Redesigning a small helical binder for a DNA repair methyltransferase

The target is a methylated-DNA--[protein]-cysteine S-methyltransferase from Aliikangiella, and the sequence shown may be one domain of it. Enzymes of this family repair alkylated DNA by moving the alkyl group onto one of their own cysteines.

Target sequence: MNESPVINTPVGKLQLFIESDRLVKIQLDSQAKLCQPQTKAGRLAHSQLDAYFQSAKNQFDLPVQGQGTEFQKRVWAALRNIPMGEVKTYGELAAQLDTSARAVGNACRRNPIPIVVPCHRIVSQAGLGGFAGETGGRLTAIKRSLLAHEGITIKQNKNQD

The binder is a 63-residue helical miniprotein.

Starting binder sequence: MDRQLREILRYVPEDKRDKVIELYNRARQGKMTEFEFYFEFAELDISDEVYQRAMEVWREYNR

The two are predicted to dock like this:
Amino acid sequence: MNESPVINTPVGKLQLFIESDRLVKIQLDSQAKLCQPQTKAGRLAHSQLDAYFQSAKNQFDLPVQGQGTEFQKRVWAALRNIPMGEVKTYGELAAQLDTSARAVGNACRRNPIPIVVPCHRIVSQAGLGGFAGETGGRLTAIKRSLLAHEGITIKQNKNQD
Amino acid sequence: MDRQLREILRYVPEDKRDKVIELYNRARQGKMTEFEFYFEFAELDISDEVYQRAMEVWREYNR
């Protein structure tokens, strides 16, 4: 059963896309009308997002299936292994996956399930980096707030004395 | 003005100080959740450096 409920969160309205009882996409900043989830996965995603915004210690444990290339799926799976309260740079994840930082960055920008697949936990060496394909504005404010919620402080200019 | 707010304002551009004071007071009074504070502060037109230093001060005194 497929559905696309729209829920309120502290970062605005999110549209969840559920296919075959799996979360396949989150659309940030949805303009659609609120609509309660009707599937098991939809209700689970909603309750776990609510719990996460109450405390970052609440982990996501729900079925997800993002659409993408095999390489993109490898990157997104590796993102899910970054624990709450930790970050990696694009270069660090690239080394782990035996690929380039540019390739990791491209895959992160195409993450279909932000927040639950934690691409916000990938940062550049110079700062926070982008989020959802943007380097400023509301979407980067979402990234800032997720990292603050998780207790992360990103020290910039580490190569300076 | 209390010490924590003074420390936060040290990093904040002058044209954003009134809004920061408003956010700070609402958060201290329990009128917004901690995440709401993080997000409303993050929506200010300020640099990542200013934001991170302000949140570092906030956490130090409240955690």

The complexes and the outcomes described here all come from a structure prediction model; nothing was measured in an assay.

The site on the target combined a greasy patch with positive charge. Its helices supplied Phe53, Arg138, Ala141, Ile142, Arg144, Ser145, Leu146, Ala148 and His149, and its loops supplied Pro10, Val11, Leu128 and the stretch from Gly151 to Gln156. Binder helix 3 placed Phe35, Tyr38 and Phe39 on the greasy part, with Glu43 in a salt bridge to target Arg138. Helix 4 added Asp48, which paired with target Arg144, along with Tyr51, Gln52 and Arg59. Each design below is compared with the parent sequence, meaning the best one found up to that point.

The first design carried T33I + Y51M. Binding strength for this variant seems far lower than for the parent sequence, according to the prediction, so the parent was kept. Thr33, in a loop, had no lasting contact with the target, whereas Tyr51 on helix 4 lay against target Arg144 and Ala148. The model found no reliable placement for the new version. Met is not aromatic, which may have weakened the contact at 51, though the two swaps were not separated.

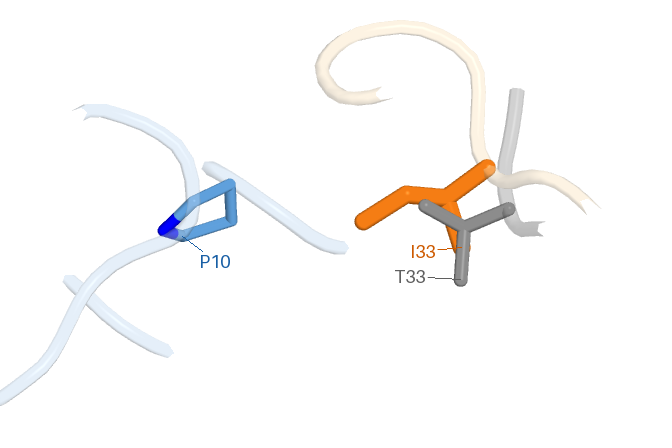
Close-up of T33I laid onto the earlier design's pose, with the old side chain gray, the new one orange and the target's Pro10 blue. In every panel, a dashed line is a polar contact in that particular model; the description keeps to bonds found in a majority of the models.

Next came Y38T + E43L, both on helix 3. This variant binds the target far worse, probably, by the model's estimate, and the parent sequence stood. Tyr38 had covered target Ser145, Ala148 and His149; Thr38 kept only Ser145. Leu43 gave up the salt bridge to target Arg138 but rested on Arg138 and Ala141, and Tyr51 lost its contact with Ala148. The small Thr probably left too little surface at 38.

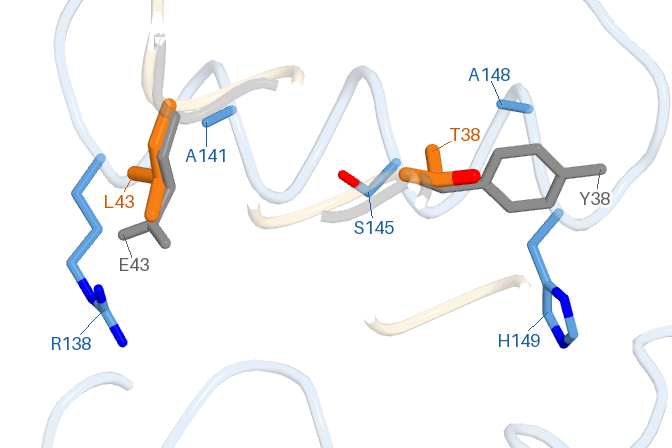
Close-up of Y38T + E43L beside the target's Arg138, Ala141, Ser145, Ala148 and His149.

The following design paired Y38T with E49Q. Introduced into this binder, Y38T + E49Q is predicted to be a large setback for binding, and the parent sequence was retained. Tyr38 again gave up its place over Ser145, Ala148 and His149, while Glu49, at the start of helix 4, had only grazed target Gln156. No dependable pose came out, so the new contacts are unknown. The loss of an aromatic ring at 38 is a plausible cause, since Thr appeared there in both designs, each time with a partner swap.

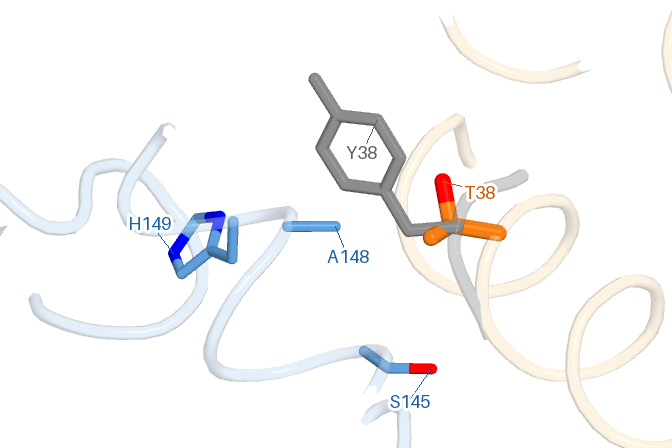
Close-up of Y38T with the target's Ser145, Ala148 and His149.

Let's talk about F35M + F39Y + D48E + Y51V. Together they are predicted to hurt binding badly, and the parent sequence did not change. Phe35 had filled a greasy pocket formed by target Pro10, Val11, Phe53, Ser145, Leu146 and His149. Phe39 sat against Val11, Arg138, Ala141, Ile142 and Ser145. Asp48 paired with Arg144, and Tyr51 covered Arg144 and Ala148. The model could not place the variant. Four contact positions changed at once, so the blame cannot be divided.

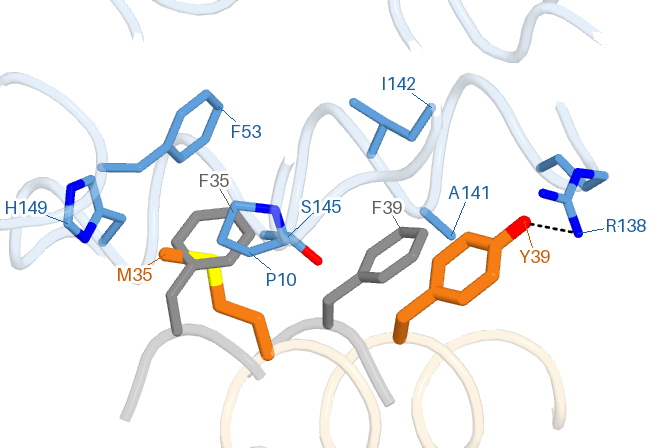
Close-up of F35M + F39Y around the target's Pro10, Phe53, Arg138, Ala141, Ile142, Ser145 and His149.

The next design held Q4M + K19R + F41M + R59K. In simulations of the complex with the target, it binds about as favorably as the parent sequence, which was kept. Positions 4, 19 and 41, on helices 1, 2 and 3, had no steady contact with the target before or after. On helix 4, Arg59 had used its side chain to hydrogen-bond the backbone of target Ala148. Lys59 did the same, touching Ala148 rather than Gly151. Both side chains are long and positively charged, which may be why little changed.

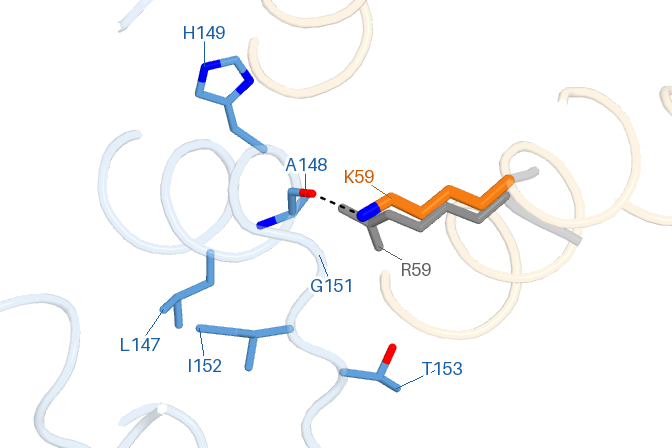
Close-up of R59K near the target's Leu147, Ala148, His149, Gly151, Ile152 and Thr153.

Then came Y38F + I46A + S47E + Q52L. Binding strength for this variant seems far lower than for the parent sequence in the model, and the parent carried on. Phe38 kept the ring of Tyr but not its hydroxyl. Ile46, in the loop before helix 4, had hydrogen-bonded target Arg144 through its backbone, with Ser47 just brushing the same arginine. Gln52 had rested on target Ile154. The new pose was too uncertain to read, so the contacts do not show which swap did the damage.

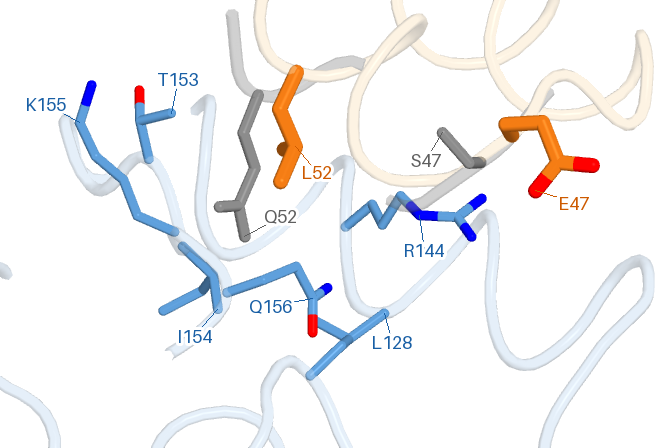
Close-up of S47E + Q52L with the target's Leu128, Arg144, Thr153, Ile154, Lys155 and Gln156.

Another design combined F35Y + F39Y + L44A + Y51K. This variant binds the target far worse, probably, on the model's evidence, leaving the parent sequence in place. Both phenylalanines on the greasy patch gained a hydroxyl, Leu44 (a loop residue lightly touching target Arg144) was trimmed, and Tyr51 became a lysine. Its contacts could not be assigned with confidence. One likely problem is Lys51, whose positive charge would have faced the positive Arg144.

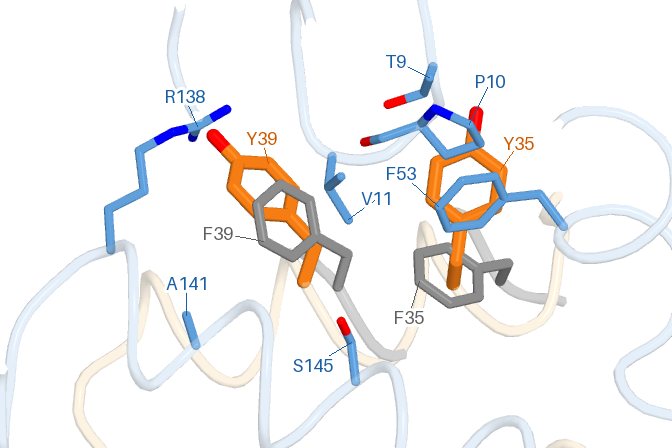
Close-up of F35Y + F39Y laid onto the earlier design's pose, near the target's Thr9, Pro10, Val11, Phe53, Arg138, Ala141 and Ser145.

A smaller set followed, Q52N + R59K on helix 4. Introduced into this binder, the pair is predicted to be a setback for binding, a plain one rather than a large one, and the parent sequence stayed. Gln52 had lain against target Ile154; the shorter Asn52 touched Thr153 and hydrogen-bonded the backbone of Ile154. Lys59 kept the bond to the Ala148 backbone. R59K had been about neutral alongside three swaps away from the target, so Q52N is the likelier cost, although its new contacts do not show why.

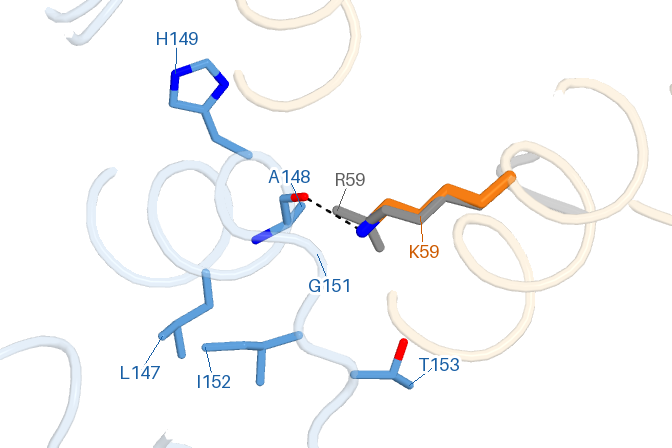
Close-up of R59K near the target's Leu147, Ala148, His149, Gly151, Ile152 and Thr153.

Let's talk about F35Y + S47Y + Y51R + R59H. The set is predicted to hurt binding to the target severely, and the parent sequence was left alone. Tyr35 put a polar group where Phe35 had met a mostly greasy pocket, and Arg51 brought positive charge to the spot where Tyr51 had covered target Arg144. No trustworthy arrangement emerged. Like charges at 51 and 144 may have repelled, but the other swaps could have contributed.

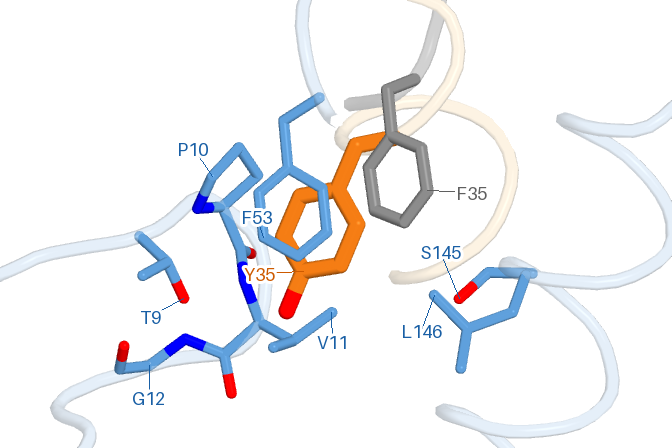
Close-up of F35Y laid onto the earlier design's pose, near the target's Thr9, Pro10, Val11, Gly12, Phe53, Ser145 and Leu146.

The next design had Y38W + I46F + Q52N + R59K. In simulations of the complex with the target, it binds far less favorably than the parent sequence, which was not replaced. Trp38 is aromatic but larger than the Tyr that had fitted over Ser145, Ala148 and His149, and Phe46 is bulkier than Ile beside Arg144. The interface could not be resolved. Since Q52N + R59K had cost less without the other two, Y38W and I46F probably added to the damage, and size is a reasonable suspect.

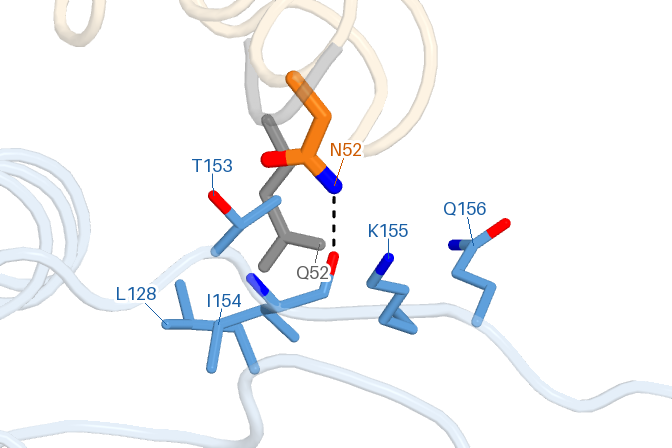
Close-up of Q52N with the target's Leu128, Thr153, Ile154, Lys155 and Gln156.

E43S + S47Q + E49D + R59L came next. Binding strength for this variant seems higher than for the parent sequence, as modelled, and it became the new parent. The contacts do not explain the gain. Ser43 dropped the salt bridge to Arg138 and only grazed Ala141, Gln47 had no steady contact, and Asp49 brushed Gln156 as Glu49 had. Leu59 lost the hydrogen bond to the Ala148 backbone but still touched Gly151. Elsewhere, Met55 gained contact with Ala148, while Ile46 lost its backbone bond to Arg144 and Tyr51 lost Ala148.

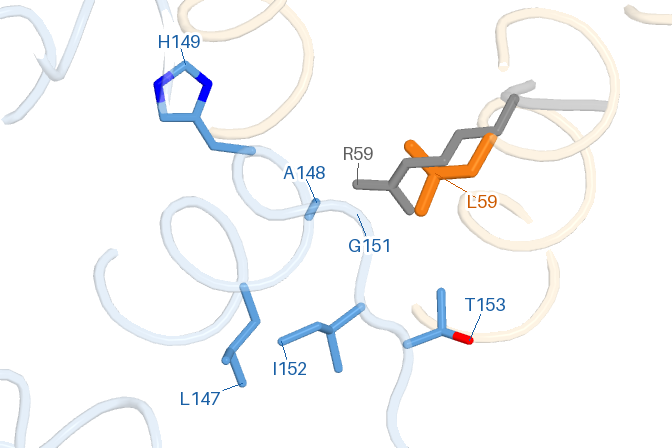
Close-up of R59L near the target's Leu147, Ala148, His149, Gly151, Ile152 and Thr153.

On that new parent, E36R + A42R + E56P + L59W was tried. This variant binds the target far worse, probably, in the model's view, and the parent sequence held. Glu36 had no steady contact. Ala42, on helix 3, had touched target Ala141 and hydrogen-bonded Arg144 through its backbone, and Glu56, on helix 4, had formed a salt bridge with target Lys155. No credible pose was found. Arg42 would have set a large positive side chain near the positive Arg144, one likely source of trouble.

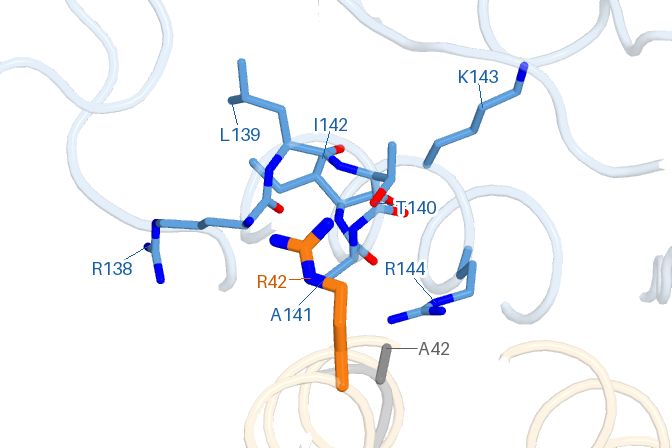
Close-up of A42R laid onto the earlier design's pose, near the target's Arg138, Leu139, Thr140, Ala141, Ile142, Lys143 and Arg144.

The design after that had I46E + Q52L. Introduced into this binder, the pair is predicted to be a large setback for binding, so the parent sequence was unchanged. Ile46 had lightly touched target Arg144. Gln52 had lain on Thr153 and Ile154, its side chain hydrogen-bonded to the backbone of Ile154. The variant's contacts remained unclear. Leu cannot make such a bond, which may account for part of the loss.

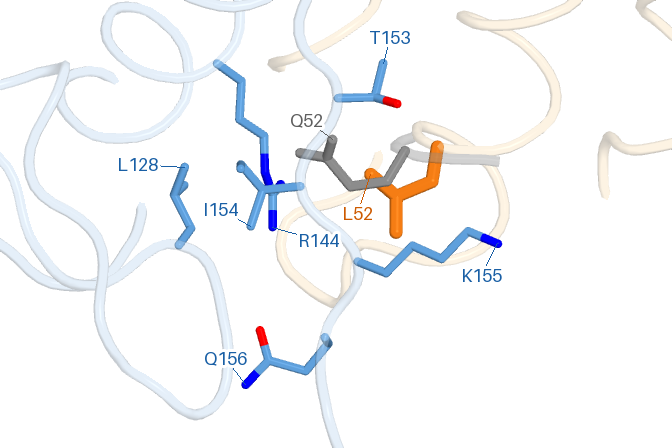
Close-up of Q52L with the target's Leu128, Arg144, Thr153, Ile154, Lys155 and Gln156.

Let's talk about E36Q + F39L + A42R + E56W. The combination is predicted to hurt binding heavily, and the parent sequence remained. Phe39 had reached Val11, Arg138, Ala141, Ile142 and Ser145 on the target; Leu39 is greasy but smaller and has no ring. Arg42 returned, and Trp56 could not keep the salt bridge to Lys155. The model offered no firm placement. The lost ring at 39 is one plausible factor among several.

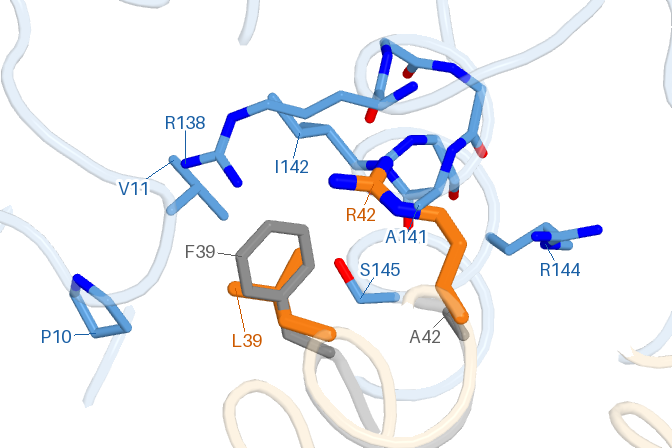
Close-up of F39L + A42R laid onto the earlier design's pose, near the target's Pro10, Val11, Arg138, Ala141, Ile142, Arg144 and Ser145.

F35K + F39M + D49E + M55L was the following set. In simulations of the complex with the target, it binds far less favorably than the parent sequence, which was kept. Lys35 put a charge where Phe35 had sat among Pro10, Val11, Phe53 and Leu146, a poor match for greasy surroundings. Met39 replaced the second ring, Glu49 restored the starting residue, and Leu55 replaced the Met that had touched Ala148. Where the new side chains went is uncertain, and so is each one's share.

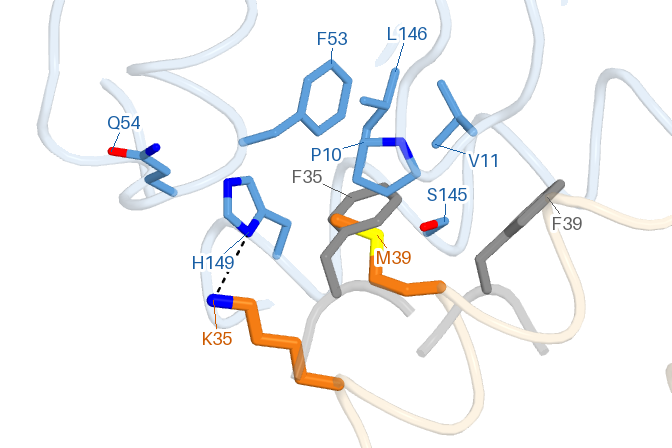
Close-up of F35K + F39M around the target's Pro10, Val11, Phe53, Gln54, Ser145, Leu146 and His149.

The next design contained F35Y + E36N + D49A + L59P. Binding strength for this variant seems far lower than for the parent sequence, the model suggests, and the parent survived. Tyr35 appeared again in the greasy pocket, Asn36 replaced a residue without steady contact, and Ala49 lost the charge that had sat near Gln156. Pro59 replaced the Leu touching Gly151. The pose could not be trusted. Proline tends to disrupt helices, so placing one in helix 4 may have been costly.

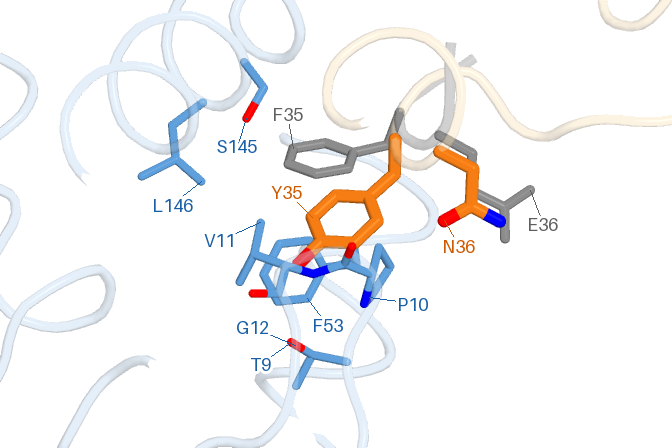
Close-up of F35Y + E36N laid onto the earlier design's pose, near the target's Thr9, Pro10, Val11, Gly12, Phe53, Ser145 and Leu146.

Then came A42G + I46V. This variant binds the target better, probably, according to the prediction, and it took over as the parent sequence. Gly42 gave up the contact with target Ala141 but kept its backbone hydrogen bond to Arg144. Val46, slightly smaller than Ile, also bonded Arg144 through its backbone, where Ile46 had only touched it. Less bulk beside Arg144 may have helped, though the two swaps were not tested apart.

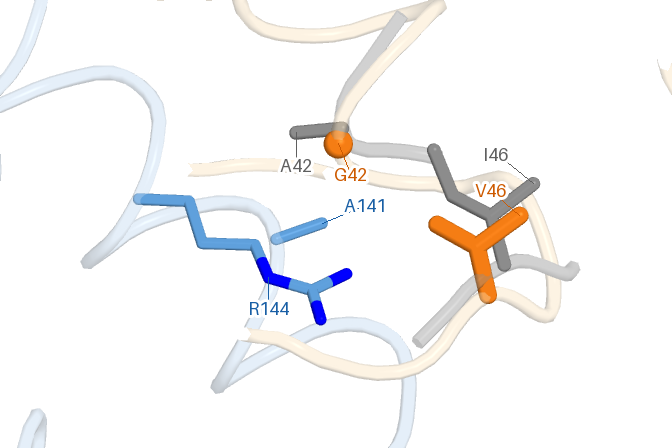
Close-up of A42G + I46V with the target's Ala141 and Arg144.

G42A + S43E + Q47S + D49E followed, returning four positions to their starting residues. Introduced into this binder, the set is predicted to be a large setback for binding, and the parent sequence stood. Gly42 had bonded Arg144 through its backbone, Ser43 and Gln47 had made only light contacts, and Asp49 had rested on Gln156. No clear pose was obtained. Val46 and Leu59 were still present, so those two alone do not appear to carry the earlier gains.

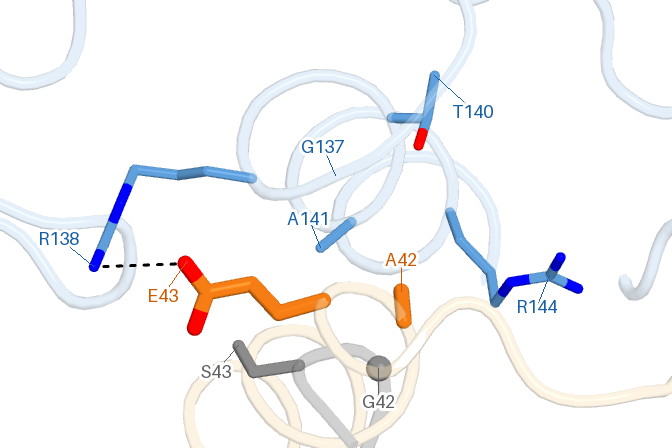
Close-up of G42A + S43E near the target's Gly137, Arg138, Thr140, Ala141 and Arg144.

Let's talk about S43M + V50T. The pair is predicted to hurt binding to the target badly, and the parent sequence was kept. Met43 gained contact with Arg138 and Ala141, where Ser43 had only grazed Ala141. Position 50, on helix 4, had no steady contact either way. Meanwhile Asp48 no longer lay against Leu128 and Arg144, and Met55 lost Ala148. The larger side chain at 43 may have cost more elsewhere than it gained locally.

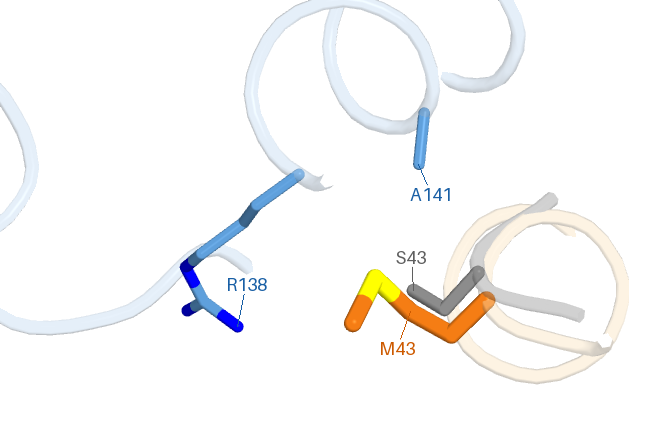
Close-up of S43M with the target's Arg138 and Ala141.

That completed the series. The best design overall was the one that added A42G + I46V to E43S + S47Q + E49D + R59L, and it is predicted to bind far better than the starting binder.

Final binder sequence: MDRQLREILRYVPEDKRDKVIELYNRARQGKMTEFEFYFEFGSLDVQDDVYQRAMEVWLEYNR

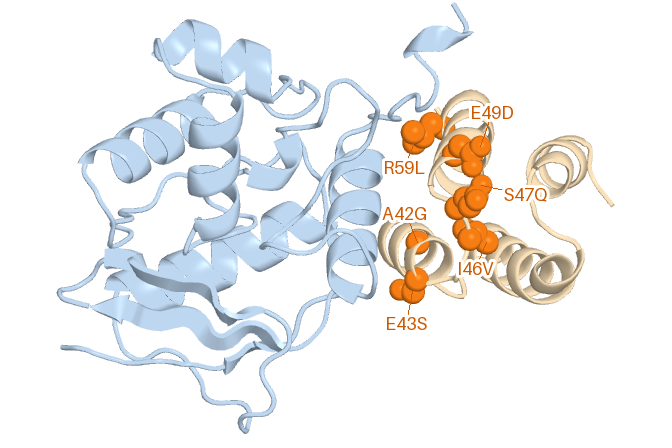
The whole final complex, with the target pale blue, the binder pale orange, and the side chains that differ from the start shown as orange spheres.

For this target, the predictions favor keeping Phe35 and Phe39 on the greasy patch around Pro10, Val11, Phe53, Ala141, Ile142 and Leu146. Tyr, Met and Lys at 35, and Tyr, Leu and Met at 39, appeared only in designs that fell far behind, always with other swaps. Tyr38 belongs over Ser145, Ala148 and His149; Thr, Phe and Trp all came with large losses there. Around Arg144, the predictions favor a small residue at 42, a Val at 46, the acid Asp48 and the aromatic Tyr51, and they give no support to Arg at 42 or to Lys or Arg at 51. Position 43 did best as a small Ser, even without a salt bridge to Arg138, while the greasy Leu and Met there gained local contacts in designs that lost overall. Gln52 suits the Ile154 backbone better than Asn or Leu appeared to. At 59, Lys was about as good as Arg, and Leu came with a gain, but His, Trp and Pro came only with large losses. Most of these swaps were tested in groups, so each lesson is a leaning to test singly, not a settled rule.